Mutating a minibinder against SufU

The target was the Fe-S cluster assembly sulfur transfer protein SufU from an unclassified Ligilactobacillus.

Target sequence: MEWDELSELYGQVIIERAQDPRWFHPLKGSVQRAVVNPTCGDAFTVAVTWDSNRITGVAITAGDGCMIARAAAAVVCNLVDHQPVEEAQARLRAFTALVTHKRALTTEEQEKLGDGMAFTGVARFPVRVKCALLACEGVQRIIDSNSSR

Starting binder sequence: NKKELYLIFMFLETEFEEIIEKKLEKGETEEVKENVEEMKKLRRKMMENPTEELIKEIKEFLEKIQ

Predicted starting complex, target first:
């Protein structure tokens, strides 16, 4: 695949997700956490609800961010919504590995990430990795804290 | 087209963050606050209606604060 074709494909998904309002709304009865990237001024309040060990809702209840941060927040919300907590945690670890280039993803992980695969190129830009992981870290902190031993 | 303008803008956001990272390493925190607020305004305009003129304005802004 040519660089221009790849950039066009992945760029389009990021652009579309950055403008997607679906996950930016209040979430009643949620546990919330503020996350901030002081370098670029990105700030979100991430919110999660769950029933037993399944996520029943996820949203960004306040804040704003750069295009990559907004797009990644939307993708992260979609990855974890209505998933068992254990599956959500696995997907967030895979997304983190993708964005940081810490390890190769399995075919199964790539399929589960779906649109999240658009963030493959973010690792080439170290300053943007923080943008891409902002909401992911927020959701991880909420579900890890509330599902820990 | 709008897609190309958004792609250019994402690269300009990257350049901005690199500039800001360097400024923070130098302890220029007050200037950073001003730069971030201006970039937020430019981003809002880009998200509302991307144009080539706005891209030019962003490039000039980055050159000025660099």
């Amino acid at each position: 695949m040519e660089w221009d074709e790849l950039s066009e494909l992945y760029g389009q998904v990021i652009i579309e997700r950055a403008q997607d309002p679906r996950w930016f709304h209040p979430l009643k009865g949620s546990v919330q956490r503020a996350v901030v990237n002081p370098t670029c001024g990105d700030a979100f309040t991430v919110a999660v609800t769950w029933d037993s060990n399944r996520i029943t809702g996820v949203a960004i209840t306040a804040g704003d961010g750069c295009m990559i941060a907004r797009a990644a927040a939307a993708v992260v919300c979609n990855l974890v919504d209505h998933q068992p907590v254990e599956e959500a945690q696995a997907r967030l670890r895979a997304f983190t590995a993708l964005v940081t280039h810490k390890r190769a993803l399995t075919t199964e992980e790539q399929e589960k990430l779906g649109d999240g695969m658009a963030f493959t190129g973010v690792a080439r830009f170290p300053v943007r990795v923080k943008c891409a992981l902002l909401a992911c870290e927020g959701v991880q902190r909420i579900i890890d804290s509330n599902s820990s031993r | 087209n709008k897609k190309e303008l958004y792609l250019i803008f994402m690269f300009l956001e990257t350049e901005f963050e690199e500039i800001i990272e360097k400024k923070l390493e130098k302890g220029e925190t007050e200037e950073v606050k001003e730069n971030v607020e201006e970039m937020k305004k430019l981003r809002r305009k880009m998200m509302e209606n991307p144009t080539e003129e706005l891209i030019k304005e962003i490039k000039e802004f980055l050159e000025k604060i660099q």

All structures and binding effects here were computed rather than measured, so experiments might show otherwise.

1. K3->N/R43->Y was made on the starting design, the current lead at the outset. Binder K3 had touched target Q12 and hydrogen-bonded to the E8 backbone, while binder R43 had lain against target G65 and C66, bonding to the G65 backbone. The pair was likely a large setback. N3 hardly reached the target, and Y43 met target C66, M67 and R70. Losing either backbone bond may have mattered, despite new polar contacts nearby.

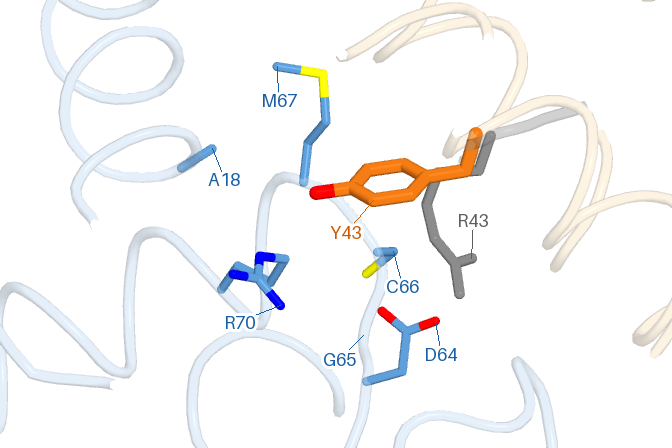
R43->Y near target G65, C66, M67 and R70, with the old side chain gray, the new one orange and target residues blue. Each close-up shows one of several predicted models, with close polar atoms joined by dashes; only those that persist from model to model count as bonds in the text.

2. Here R43->Y was examined alone, replacing the helix 2 arginine that bonded to target G65. Predicted binding was greatly diminished. Y43 still rested on target G65 and C66 but made no hydrogen bond, suggesting that this loop needed more than packing. This mutation could account for the first result by itself.

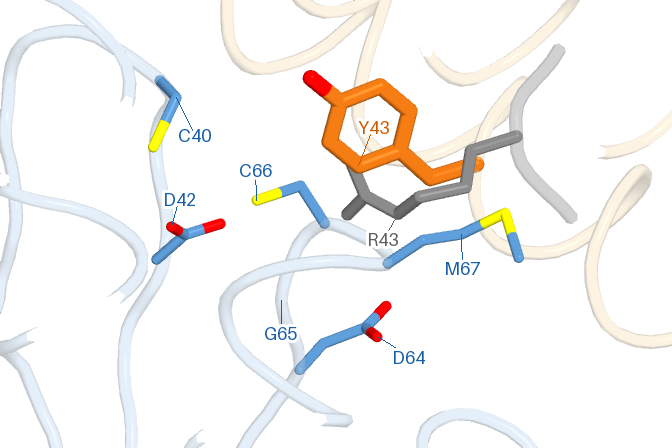
R43->Y beside target D64, G65 and C66.

3. E21->K reversed the charge of a helix 1 residue resting on target V127. Computationally, the mutant bound comparably to the current lead and was not kept. K21 only grazed target T39 and V127, so its charge probably mattered little.

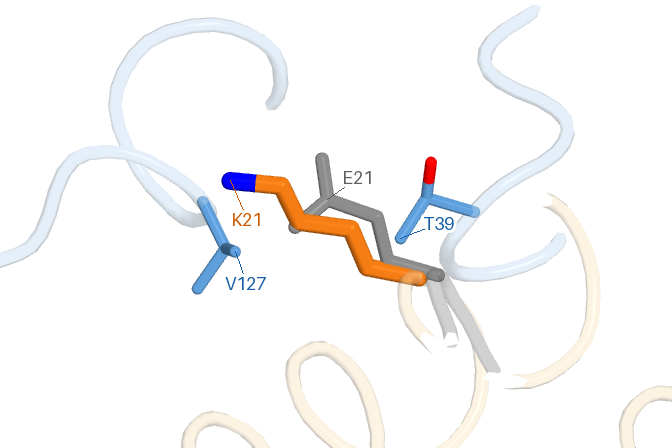
E21->K with target T39 and V127.

4. M10->V shortened a helix 1 residue that touched target I14, I15 and M67 and made a backbone hydrogen bond to R128. In the model, the mutant may well have bound just as before, and it was set aside. V10 kept that bond and sat against target M67 and I68, apparently an even trade of hydrophobic contacts.

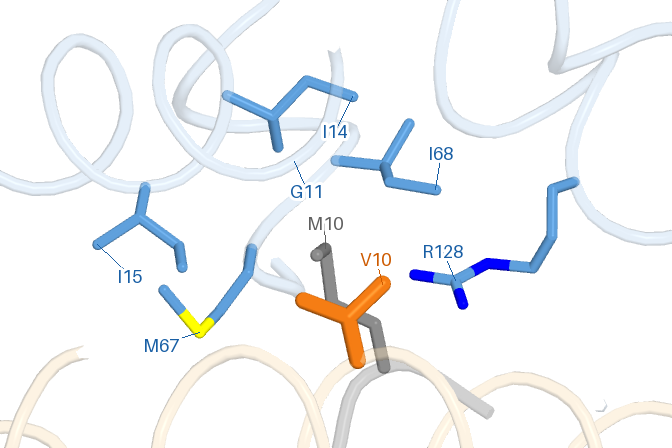
M10->V among target I14, I15, M67 and I68.

5. E17->S removed a helix 1 glutamate that touched target C40 and V127 and paired with R128, but lay near the like-charged D42. It was likely a wash and was not kept. S17 contacted target T39 and V127. Relief from repulsion may have offset the lost salt bridge.

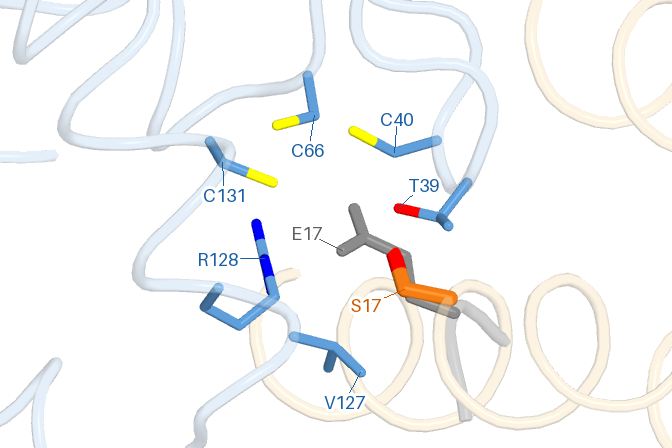
E17->S near target T39, C40, V127 and R128.

6. Next E21->L was examined, placing a hydrophobic residue where glutamate had met target V127. Predicted binding was essentially unaffected, and the current lead stayed. L21 found no lasting contact, again suggesting a dispensable side chain.

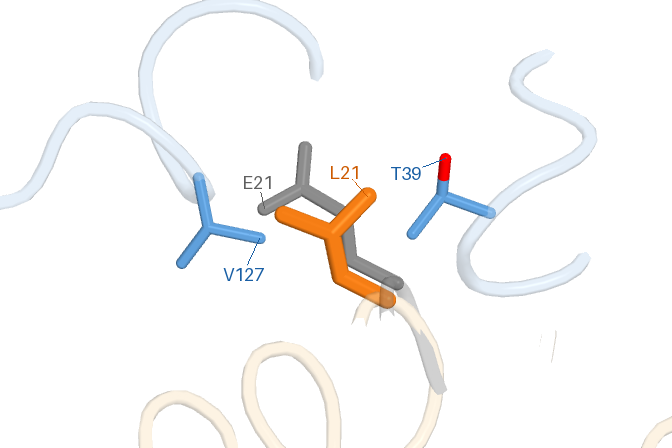
E21->L with target T39 and V127.

7. K3->E/E13->P changed two helix 1 residues. Binder K3 had contacted target E8 and Q12. Binder E13 had lain against target C66 and M67, hydrogen-bonded to the M67 backbone and formed a salt bridge with R128. Computationally, the mutant bound far less favorably than the current lead, and it could not be placed reliably on the target. Proline probably disturbed the helix besides removing the carboxylate, though the charge reversal at position 3 may have contributed.

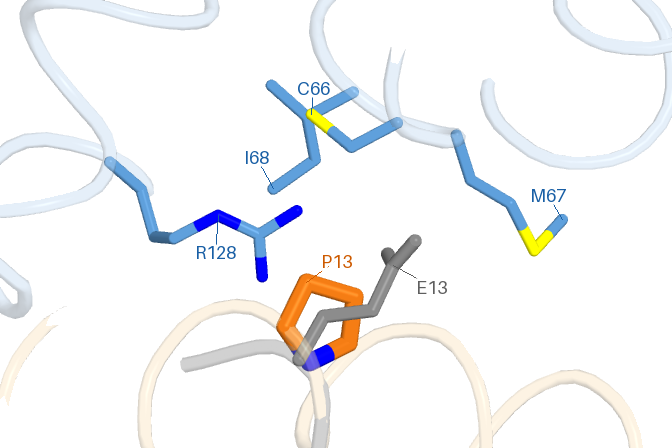
E13->P, overlaid on the earlier design's pose, with target C66, M67, I68 and R128.

8. M10->I/E17->A replaced the methionine on target I14, I15 and M67 and the glutamate near target D42 and R128. With these mutations, the modelled binder may well have bound more avidly, and it became the current lead. I10 nestled against target M67 and I68, keeping the backbone bond to R128, while A17 touched target V127. Isoleucine may have suited the hydrophobic patch, and alanine removed a charge conflict, but neither was tested alone.

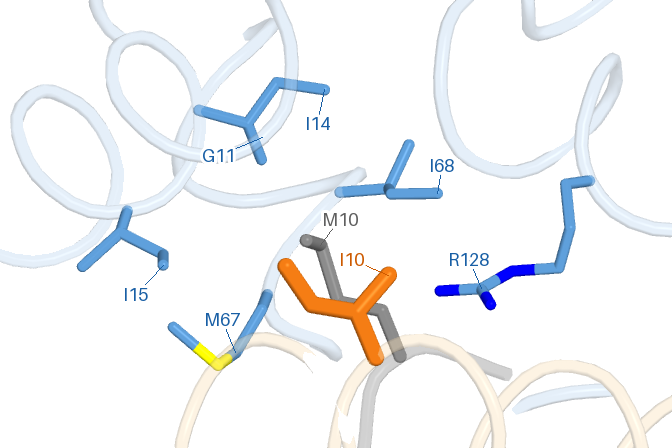
M10->I among target I14, I15, M67, I68 and R128.

9. E21->K/V36->F altered two marginal residues: binder E21 had skimmed target T39, V127 and K130, and binder V36, in helix 2, had skimmed target P38 and G41. The pair was likely a wash and was dropped. K21 stayed peripheral, while F36 settled on target T39, C40 and G41. Extra packing on this loop seemed to bring no net gain.

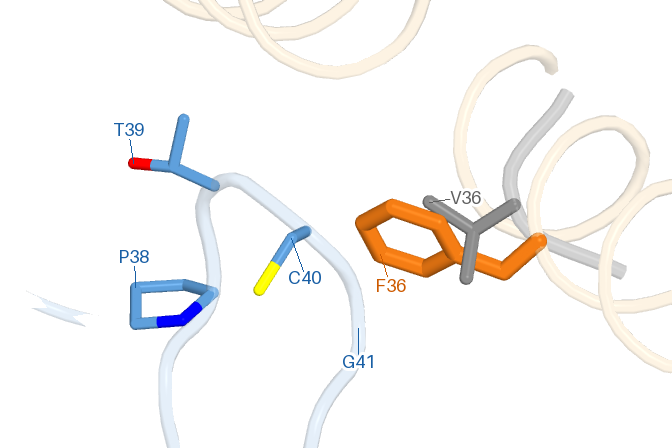
V36->F beside target P38, T39, C40 and G41.

10. Here I10->F/A17->M was examined, enlarging the residues that touched target M67 and I68, and V127, respectively. Predicted binding was sharply diminished. F10 reached target Y10, I68, F125 and R128, and M17 spread over target T39, C40, V127, R128 and C131. However, binder Y6 lost target Q19, and binder L7 lost target G11 and I15. The added bulk probably displaced the start of helix 1.

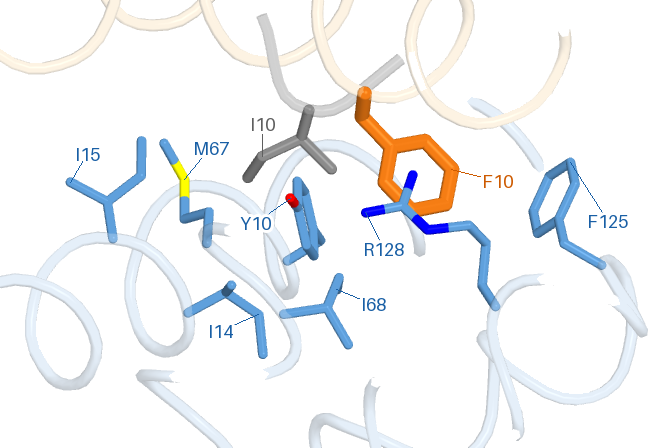
I10->F among target Y10, I68, F125 and R128.

11. L7->F enlarged a helix 1 leucine lying on target G11 and I15. Computationally, the mutant bound about as well as the current lead, which was retained. F7 kept target I15 and exchanged G11 for W3 and S7, so there appeared to be room for a ring. Elsewhere, binder R43 lost a salt bridge that it made with target D64 in the current lead.

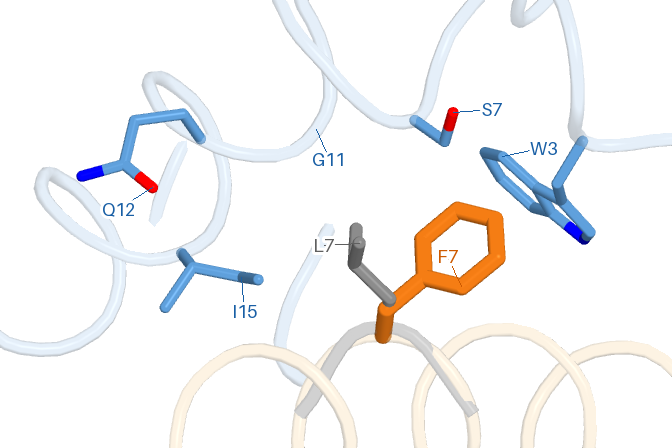
L7->F near target W3, S7, G11 and I15.

12. E21->M replaced the glutamate that brushed target T39, V127 and K130. The mutant was expected to bind much as before and was not adopted. M21 scarcely met target T39 and V127, consistent with a position at the rim of the interface.

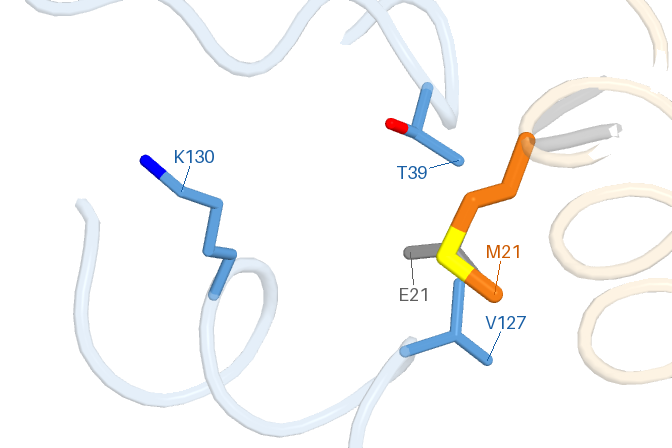
E21->M with target T39, V127 and K130.

13. I10->F/F16->L changed the isoleucine on target M67 and I68 and a helix 1 phenylalanine that just reached target T39. It was likely a setback. L16 had no stable contact, and F10 again reached target Y10 and F125 while binder Y6 and L7 lost the same contacts as in mutant 10. That repetition pointed to the ring at position 10, although it was never tested alone.

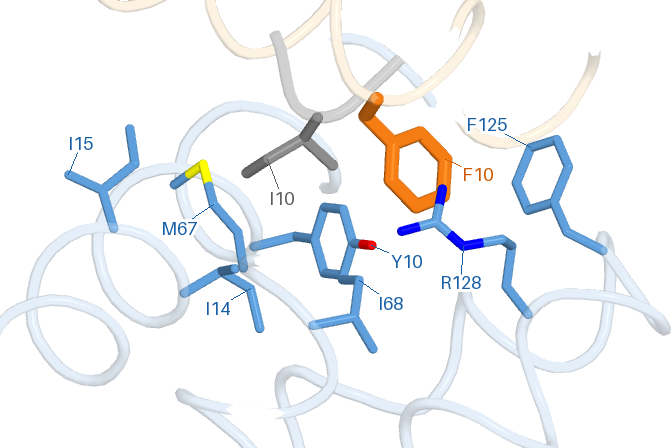
I10->F with target Y10, M67, I68 and F125.

14. Then F16->M was examined, at the residue that grazed target T39. Computed binding was about unchanged, and the mutation was not kept. M16 made no persistent contact, suggesting that the ring had contributed little.

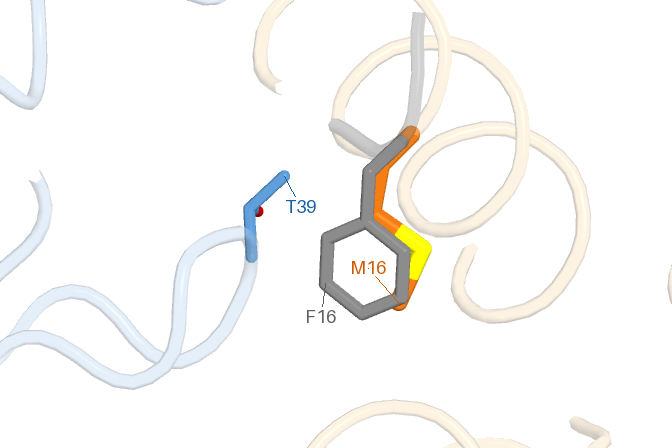
F16->M near target T39.

15. R43->W replaced the arginine that paired with target D64, lay on G65 and C66 and bonded to the G65 backbone. Computationally, the mutant bound unfavorably compared with the current lead. W43 kept the backbone bond and touched target D64, C66 and R70, but formed no salt bridge. A flexible cation with several hydrogen-bond donors probably suited this acidic loop better than either aromatic residue did.

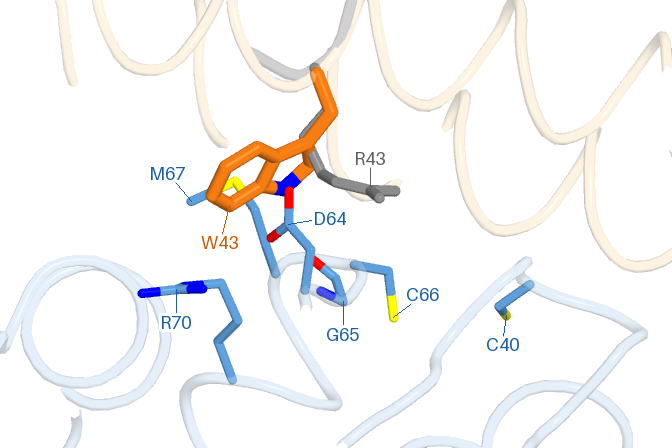
R43->W beside target D64, G65, C66 and R70.

16. V32->A trimmed a helix 2 residue that had no lasting contact with the target. With it, the binder may well have bound more avidly, according to the prediction, and this mutant became the current lead. A32 also stayed clear of the target, while binder R43 gained a bond to the target G41 backbone and lost its D64 salt bridge. Direct contacts did not explain the gain; a shift in helix packing was one possibility.

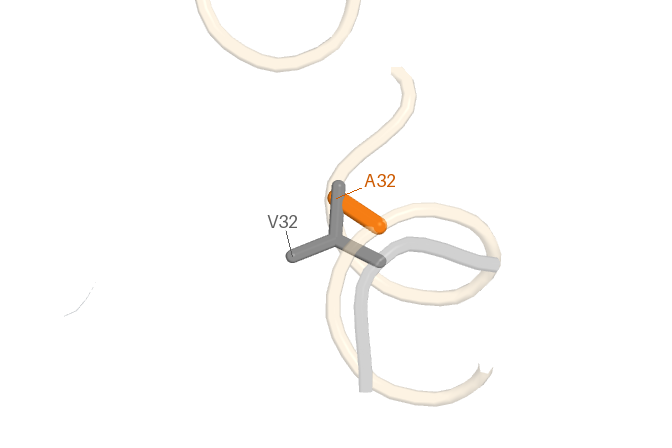
V32->A, with no target residue close enough to be drawn.

17. F16->M/A17->G changed neighbors that had, respectively, brushed target T39 and rested on target V127. The pair was likely a setback. Neither new residue engaged the target much, and binder E13 lost its packing on target C66 and M67 and its bond to the M67 backbone. Since F16->M alone had been neutral in the previous lead, glycine was the likelier cause, perhaps by loosening helix 1.

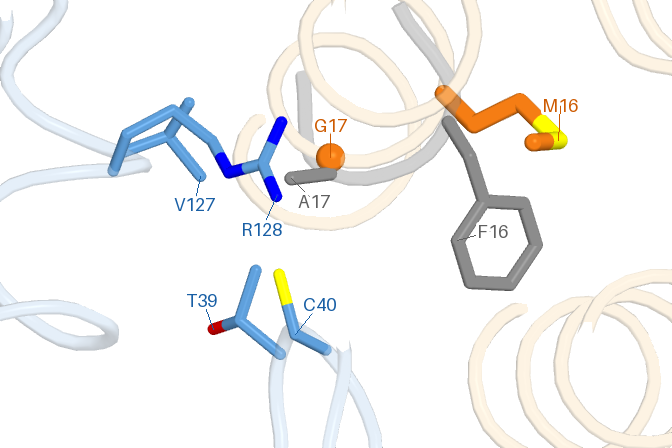
F16->M/A17->G near target T39, C40, V127 and R128.

18. Here L24->Y was examined, at a helix 1 position in faint contact with target T39. Predicted binding was largely unaffected, and the current lead stood. Y24 only skimmed target P38, probably too far out to matter.

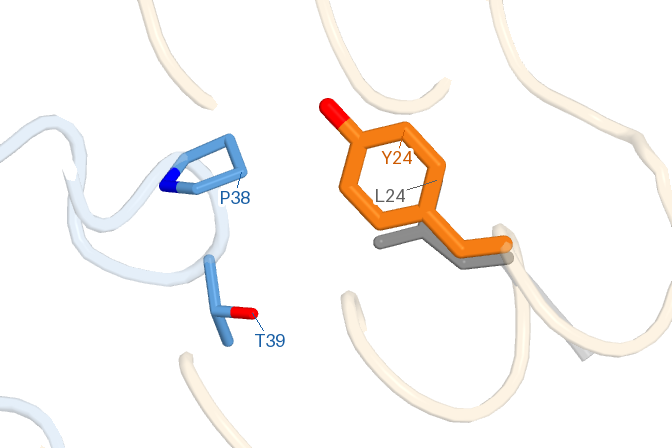
L24->Y with target P38 and T39.

The best design overall carried M10->I/E17->A/V32->A. It was predicted to bind better than the starting design, with a confidently modelled interface.

Final binder sequence: NKKELYLIFIFLETEFAEIIEKKLEKGETEEAKENVEEMKKLRRKMMENPTEELIKEIKEFLEKIQ

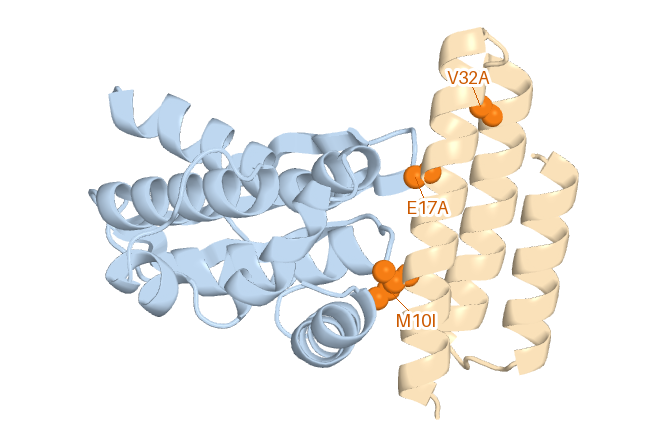
The final complex, with the target pale blue, the binder pale orange and the side chains changed by M10->I/E17->A/V32->A as orange spheres.

The predictions favored a binder whose helix 1 laid hydrophobic side chains (Y6, L7, F9 and I10) over the target patch around I15, M67 and I68, with binder E13 and T14 making polar contacts to target R128. On helix 2, they preferred arginine at position 43, which in the final design bonded to the backbones of target C40, G41 and G65 and paired with D42. They also favored a medium aliphatic residue at binder position 10 together with alanine at 17, plus alanine at 32, away from the interface.

The choices to avoid, by these predictions, were aromatic residues at binder position 43 and, on the evidence of double mutants, phenylalanine at 10, proline at 13 and glycine at 17. Binder positions 7, 16, 21, 24 and 36 tolerated substitutions but offered no predicted gain.